User: The target is a DUF4440 domain-containing protein from Rhodobacterales: MDRLLTEVLAEETQVWEALVKGDTEAYQTALAEEFEGVYPDGVFGRETQLAVLEDGPTIDDYALASARVRPIGADHAMLIYHARYRRAGQVAWEAMRVTSLWRRRRGGWVNVFSQDTPEGAPVP

The starting design is a 65-residue minibinder: DDDDDYEADVIGVFSDKEDGDERYLLIRFYNKKEPEPEYKYKLFKLNKKGKFELVKELEEYELEQ

Co-folded model of the target and the binder:
Amino acid sequence: MDRLLTEVLAEETQVWEALVKGDTEAYQTALAEEFEGVYPDGVFGRETQLAVLEDGPTIDDYALASARVRPIGADHAMLIYHARYRRAGQVAWEAMRVTSLWRRRRGGWVNVFSQDTPEGAPVP
Amino acid sequence: DDDDDYEADVIGVFSDKEDGDERYLLIRFYNKKEPEPEYKYKLFKLNKKGKFELVKELEEYELEQ
């Protein structure tokens, strides 16, 4: 019900906070060893994603909305939501739909899959 | 089935004090099939292991202070 949705969304928000802070330890704690992400420029694993923080924070600000969750089997939850965000050092806001798959573990959740679907063409 | 009717928004992440380490997350959720949904809120606190733990549940009127 609403407990699964809000619990998983809180886990997802922790990831966004790690990107805002450049917190490599928090980011690596959230990602499963088998993590894969699908992005416009490719499919990347855990090590590649952790490397994005080598030069510091990647996100300046964000807003997550319209999140919904679907339990997948006994141990997984698929979170789908709308993200508005501003990349570090940028003035323009971008938007995307995100699908994230989380796996239950002792003491919380780990992110095993994520996919970003950018919203249409940007406007000037 | 019934979980598909709910959506949630992150209202914000904030600190209780200007220089404190204590971080909070406020999430609002609602039944999207209702024409005038009742918003409900959950407040989480960031623990020392980097996890948000639920602290309390709030109604909208409890936020207007």

Where do they meet?

Reply: All structures and binding effects here are computed predictions, not measurements. The binder's first strand pairs with a target strand, through backbone hydrogen bonds from binder A8 and V10 to target S66, A67 and L64. Alongside, binder L25, I27, F29 and F44 form a hydrophobic face against the target helix bearing T6, L9, A10 and T13. At the rim, binder R23, K42 and K51 form salt bridges with target E17, D2 and E11, respectively.

User: What do D3E, V13Q and L25A do in round one?

Reply: They give a predicted loss. Binder loop residue 3 touches target M1 either way. On the first strand, Q13 trades valine's contact with target E17 for a hydrogen bond to target Y62. On the second, A25 no longer reaches target A10 and T13. Thinner helix packing is a plausible cause, though the edits are not separated. The starting design remains the current lead.

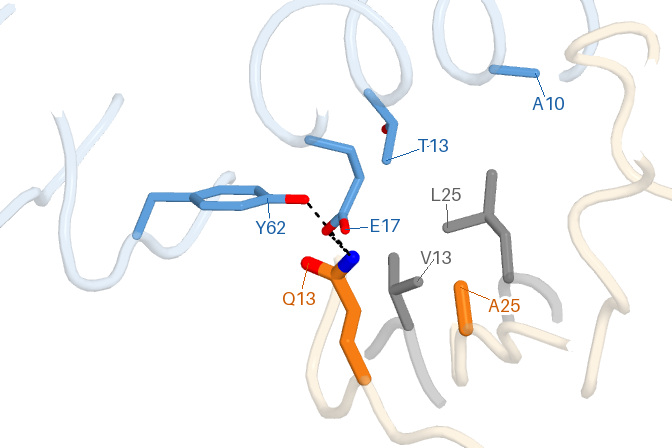
V13Q and L25A, with old side chains gray, new ones orange, and target A10, T13, E17 and Y62 blue. Throughout, dashed lines are the polar contacts of just the one model drawn; the text counts only contacts that most of the models share.

User: What about I27V, K51E and F52L in round two?

Reply: This variant ranks far worse, and its placement is too uncertain to read contacts from. In the current lead, second-strand I27 rests on target T6, L9 and A10, while fourth-strand K51 pairs with target E11 and F52 meets target Q14. Shrinking two hydrophobic side chains and placing an acid near another acid could each contribute.

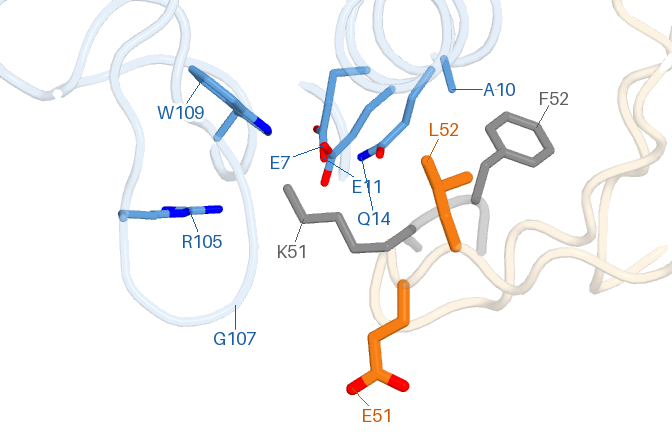
F52L and K51E overlaid on the earlier pose, near target E11, Q14, R105 and W109.

User: Round three tries F44Y and L54E. How does it fare?

Reply: It is a poorer predicted binder. Third-strand F44 covers target T6 and A10; tyrosine adds a hydrogen bond to T6 but leaves A10, and binder I27 loses both residues. Fourth-strand position 54 has no stable partner before or after. The new hydrogen bond may not repay the lost packing.

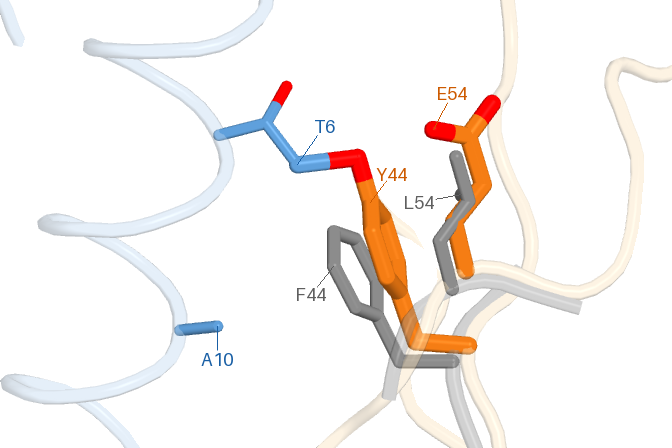
F44Y and L54E, with target T6 and A10.

User: And D4E with F52W in round four?

Reply: That is a predicted gain. In the binder's opening loop, D4 only grazes target V69, whereas the longer E4 lies against target R70 and forms a salt bridge with it. Binder F52 rests on target Q14; W52 hydrogen-bonds to it and covers target A10. Tryptophan offers both a broad ring and a hydrogen-bond donor, which may suit this partly polar patch. Either edit could be responsible, and both enter the current lead.

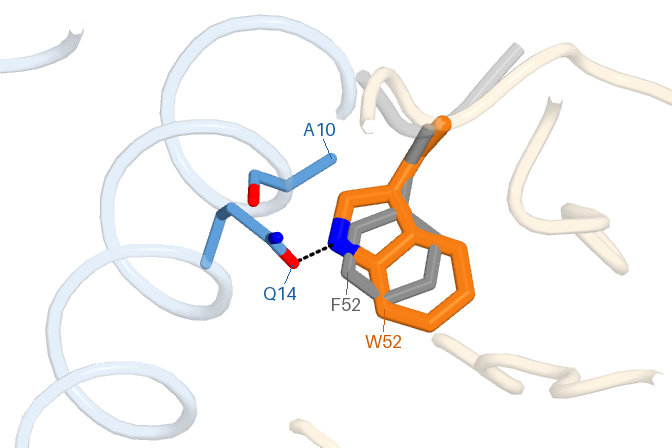
F52W beside target A10 and Q14.

User: What follows from D3A, R23I and F29Y in round five?

Reply: A large predicted loss. Binder A3 still touches target M1, but gives up aspartate's hydrogen bond to that backbone and its contact with target L4. On the second strand, I23 loses the salt bridge to target E17, while Y29 turns packing against target T6 into a hydrogen bond. Binder E4 also leaves target R70, so a loosened opening loop may be part of the cost.

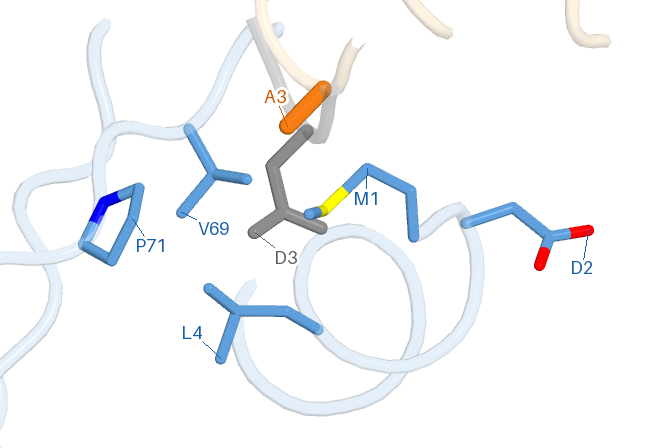
D3A, with target M1, D2, L4, V69 and P71.

User: Round six brings Y6K and I27Q. What happens?

Reply: The design is predicted to bind far worse. First-strand Y6 lies against target M1 and D2, but lysine finds no lasting partner. Binder Q27 hydrogen-bonds to target D2 instead of covering T6, L9 and A10, and the binder sits differently. Polar replacements probably remove nonpolar surface that holds it in place.

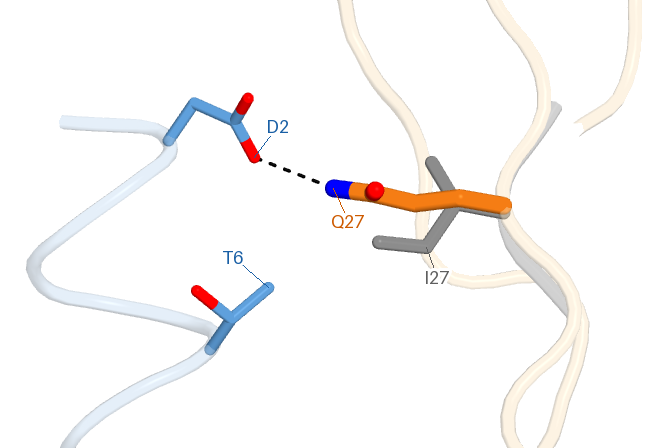
I27Q near target D2 and T6, with the old binder overlaid on the new pose.

User: How about E7D and W52F in round seven?

Reply: They rank far worse. First-strand D7 keeps glutamate's contact with target S66 and adds a salt bridge to target R68. Binder F52 still meets target A10 and Q14, hydrogen-bonding to the latter through its backbone. The local contacts hardly explain so large a drop, although the opening loop loses its packing against target L4 and R70.

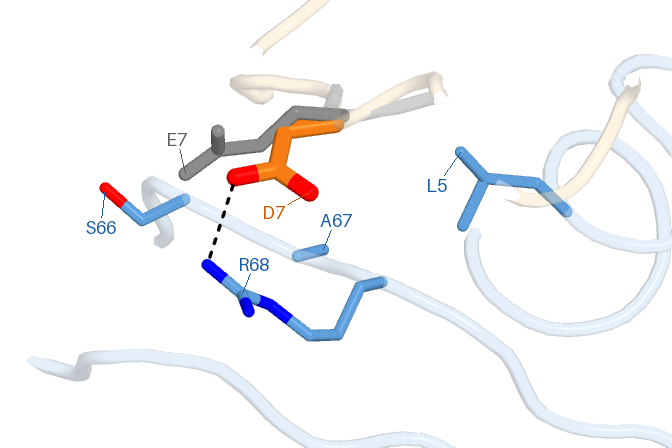
E7D, with target L5, S66, A67 and R68.

User: What do R23Y and L46E give in round eight?

Reply: A much poorer predicted binder. Binder Y23 exchanges the salt bridge to target E17 for a hydrogen bond and packing with target K21. On the third strand, E46 hydrogen-bonds to target Q14, which leucine only brushes. Again the opening loop loses packing against target L4 and R70, which may outweigh these additions.

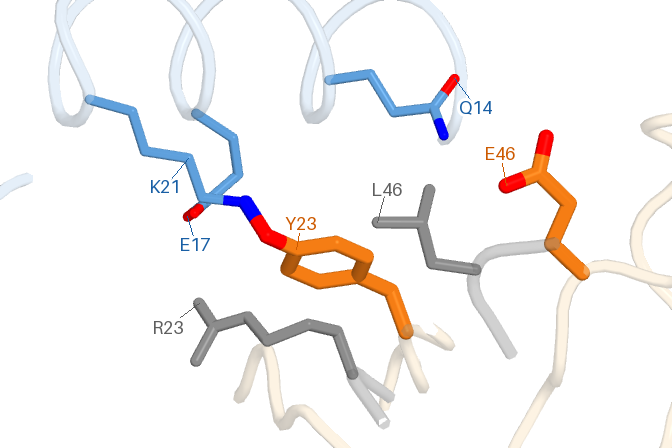
R23Y and L46E, with target Q14, E17 and K21.

User: Round nine combines F29Y, W52F and E64L. Where does it rank?

Reply: Far worse than the current lead. The binder shifts position: Y29 hydrogen-bonds to target D2 but leaves target T6, and F52 lies on target L9, A10 and T13 without tryptophan's bond to Q14. Position 64, in the binder's helix, stays out of the interface. Both aromatic swaps also appear in earlier losing rounds, but neither is tested alone.

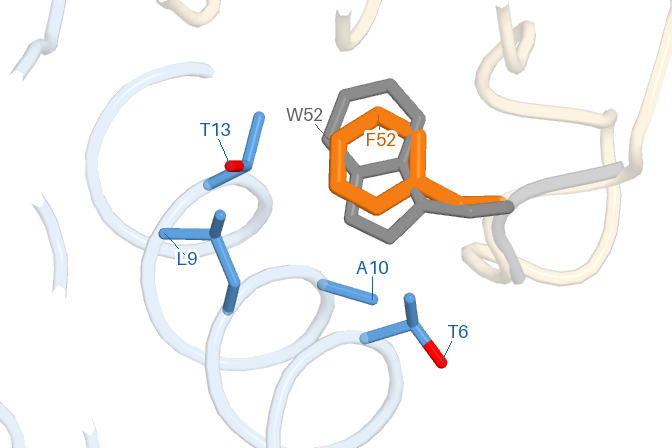
W52F near target T6, L9, A10 and T13, with the old binder overlaid on the new pose.

User: What about E4L and V13N in round ten?

Reply: The predicted loss is large. Binder L4 still lies against target R70 but cannot form a salt bridge. Binder N13 keeps valine's contact with target E17 and adds hydrogen bonds to target E17 and Y62, while binder D3 and Y6 lose contacts. A polar group must shed water to bond at an interface, so the new bonds may bring little.

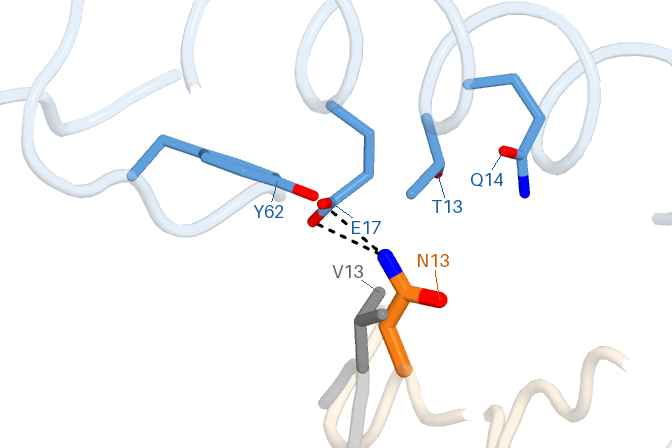
V13N, with target T13, Q14, E17 and Y62.

User: Round eleven has D1S, K42A and L54Y. What is the result?

Reply: It is predicted to bind better, and all three edits join the current lead. Binder Y54 reaches target R3, where leucine has no lasting contact; an aromatic ring is a good general partner for arginine. Third-strand A42 still touches target T6, but gives up lysine's hydrogen bond to it and the salt bridge to target D2. Binder S1 loses a faint contact with target M1. Meanwhile, binder E4 adds packing against target P71 while losing its salt bridge, and W52 settles against target Q14. Broader packing may explain the gain, though no single edit can take the credit.

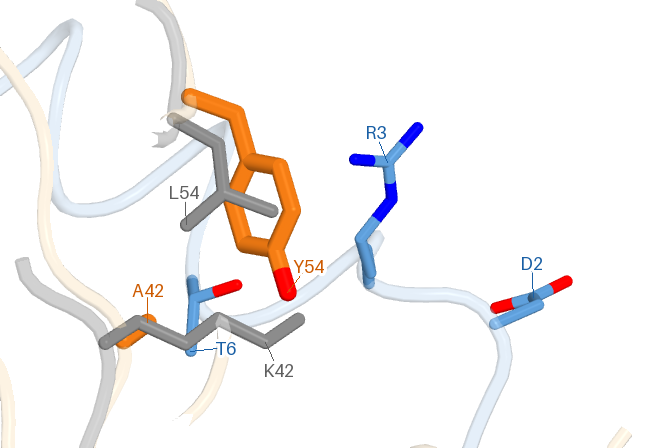
K42A and L54Y, with target D2, R3 and T6.

User: And K32R with Y39P in round twelve?

Reply: Predicted binding is about the same, so the current lead stays. Both sit in binder loops. R32 adds contact with target R68 but, like lysine, puts positive charge beside it, and position 39 remains unengaged. Salt bridges from binder E4 and K51 to target R70 and E11 return without evident benefit.

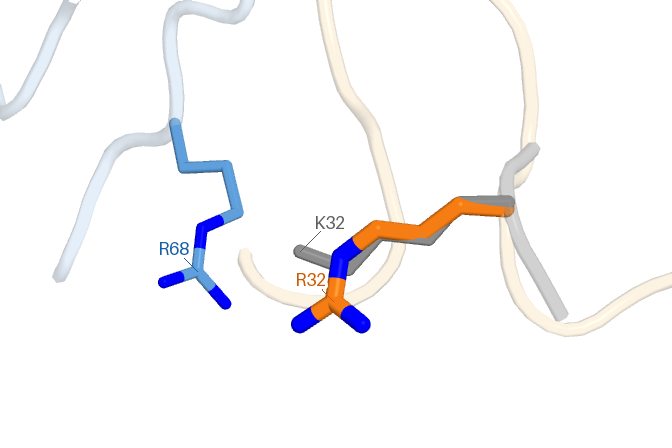
K32R beside target R68.

User: What do R23K and E36D do in round thirteen?

Reply: They leave the ranking essentially level and are not kept. Binder K23 loses arginine's salt bridge to target E17, but also its closeness to the positive target K21, so the effects may cancel. Binder loop residue 36 has no stable partner either way. This suggests the missing bridge alone does not explain rounds five and eight.

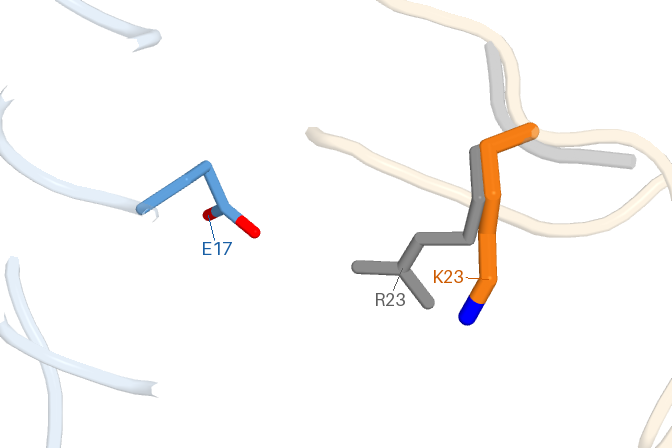
R23K, with target E17.

User: Round fourteen tries D3Y and K32Y. How does that go?

Reply: It ranks far worse. Binder D3 hydrogen-bonds to the backbone of target D2 and touches target L4, whereas Y3 only skims target M1. Binder Y32 removes the like-charge pairing with target R68 but gains no contact, and the binder docks differently. The opening loop may depend on a polar anchor at position 3.

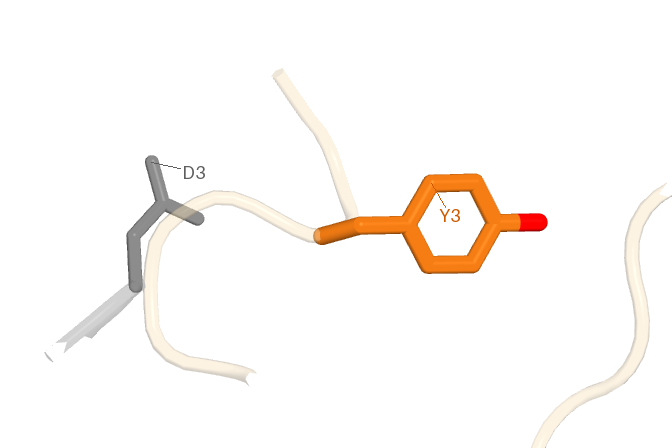
D3Y, with the old binder overlaid on the new pose.

User: What about Y6M, V13R and I27F in round fifteen?

Reply: They bring a large predicted loss. Binder M6 trades tyrosine's packing against target M1 for glancing contacts. R13 replaces valine's simple contact with salt bridges to target E17 and D61, and F27 covers the same helix residues as isoleucine. However, binder E4 leaves target R70 and P71, and A42 leaves target T6. Extra bulk at positions 13 and 27 may disturb the fit elsewhere.

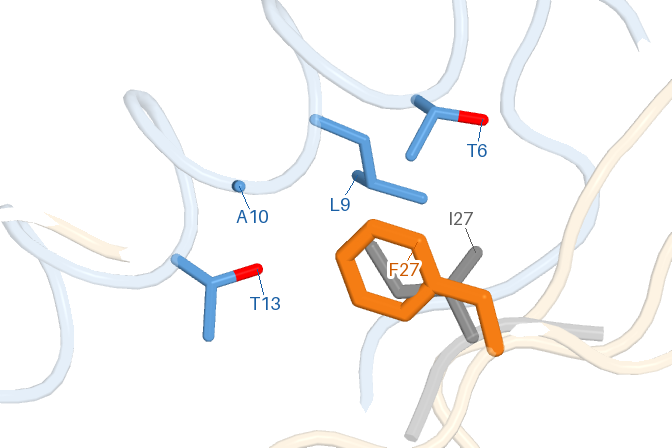
I27F against target T6, L9, A10 and T13.

User: And L25Q with F44K in round sixteen?

Reply: That design is a far poorer predicted binder. Binder L25 covers target A10 and T13, and F44 covers target T6, E7 and A10. Neither replacement holds a contact, and the pose changes. An amide and a charge are probably poor matches for this stretch of helix, where alanine and threonine offer methyl groups to pack against.

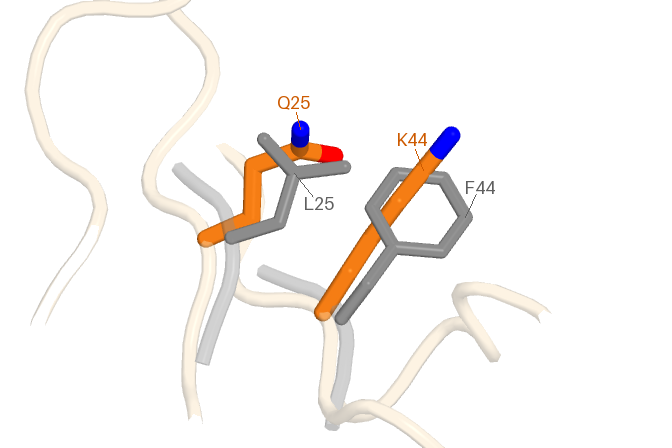
F44K and L25Q, with the old binder overlaid on the new pose.

User: Which design is best overall?

Reply: The one from round eleven, which carries D1S, D4E, K42A, F52W and L54Y and is predicted to bind far better than the start.

Its sequence is: SDDEDYEADVIGVFSDKEDGDERYLLIRFYNKKEPEPEYKYALFKLNKKGKWEYVKELEEYELEQ

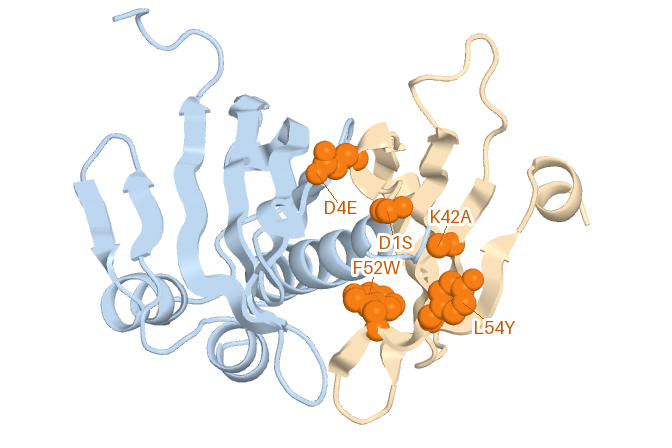
The whole final complex, with the target pale blue, the binder pale orange, and side chains that differ from the start as orange spheres.

User: What does this target want from a binder?

Reply: The predictions favor strand pairing next to a hydrophobic face, though grouped edits make each position's preference an inference. Binder A8, D9 and V10, never edited, run along target L64 to A67. Binder L25, I27, F29 and F44 cover the target helix from T6 to T13, with aliphatic side chains favored at the first two positions and phenylalanine at the others.

At the edges, the favored design has large aromatics: W52 on target A10 and Q14, Y54 on target R3, and Y6 on target M1. Its opening loop sets D3 against the start of the target chain and E4 against target R70 and P71. Alanine is accommodated at binder position 42, and the rim salt bridges from positions 23 and 42 appear dispensable.

The predictions argue against shrinking the hydrophobic face or making it polar, replacing binder V13 with a polar residue, and adding hydrogen bonds or salt bridges at the expense of packing on the target helix or around the binder's opening loop.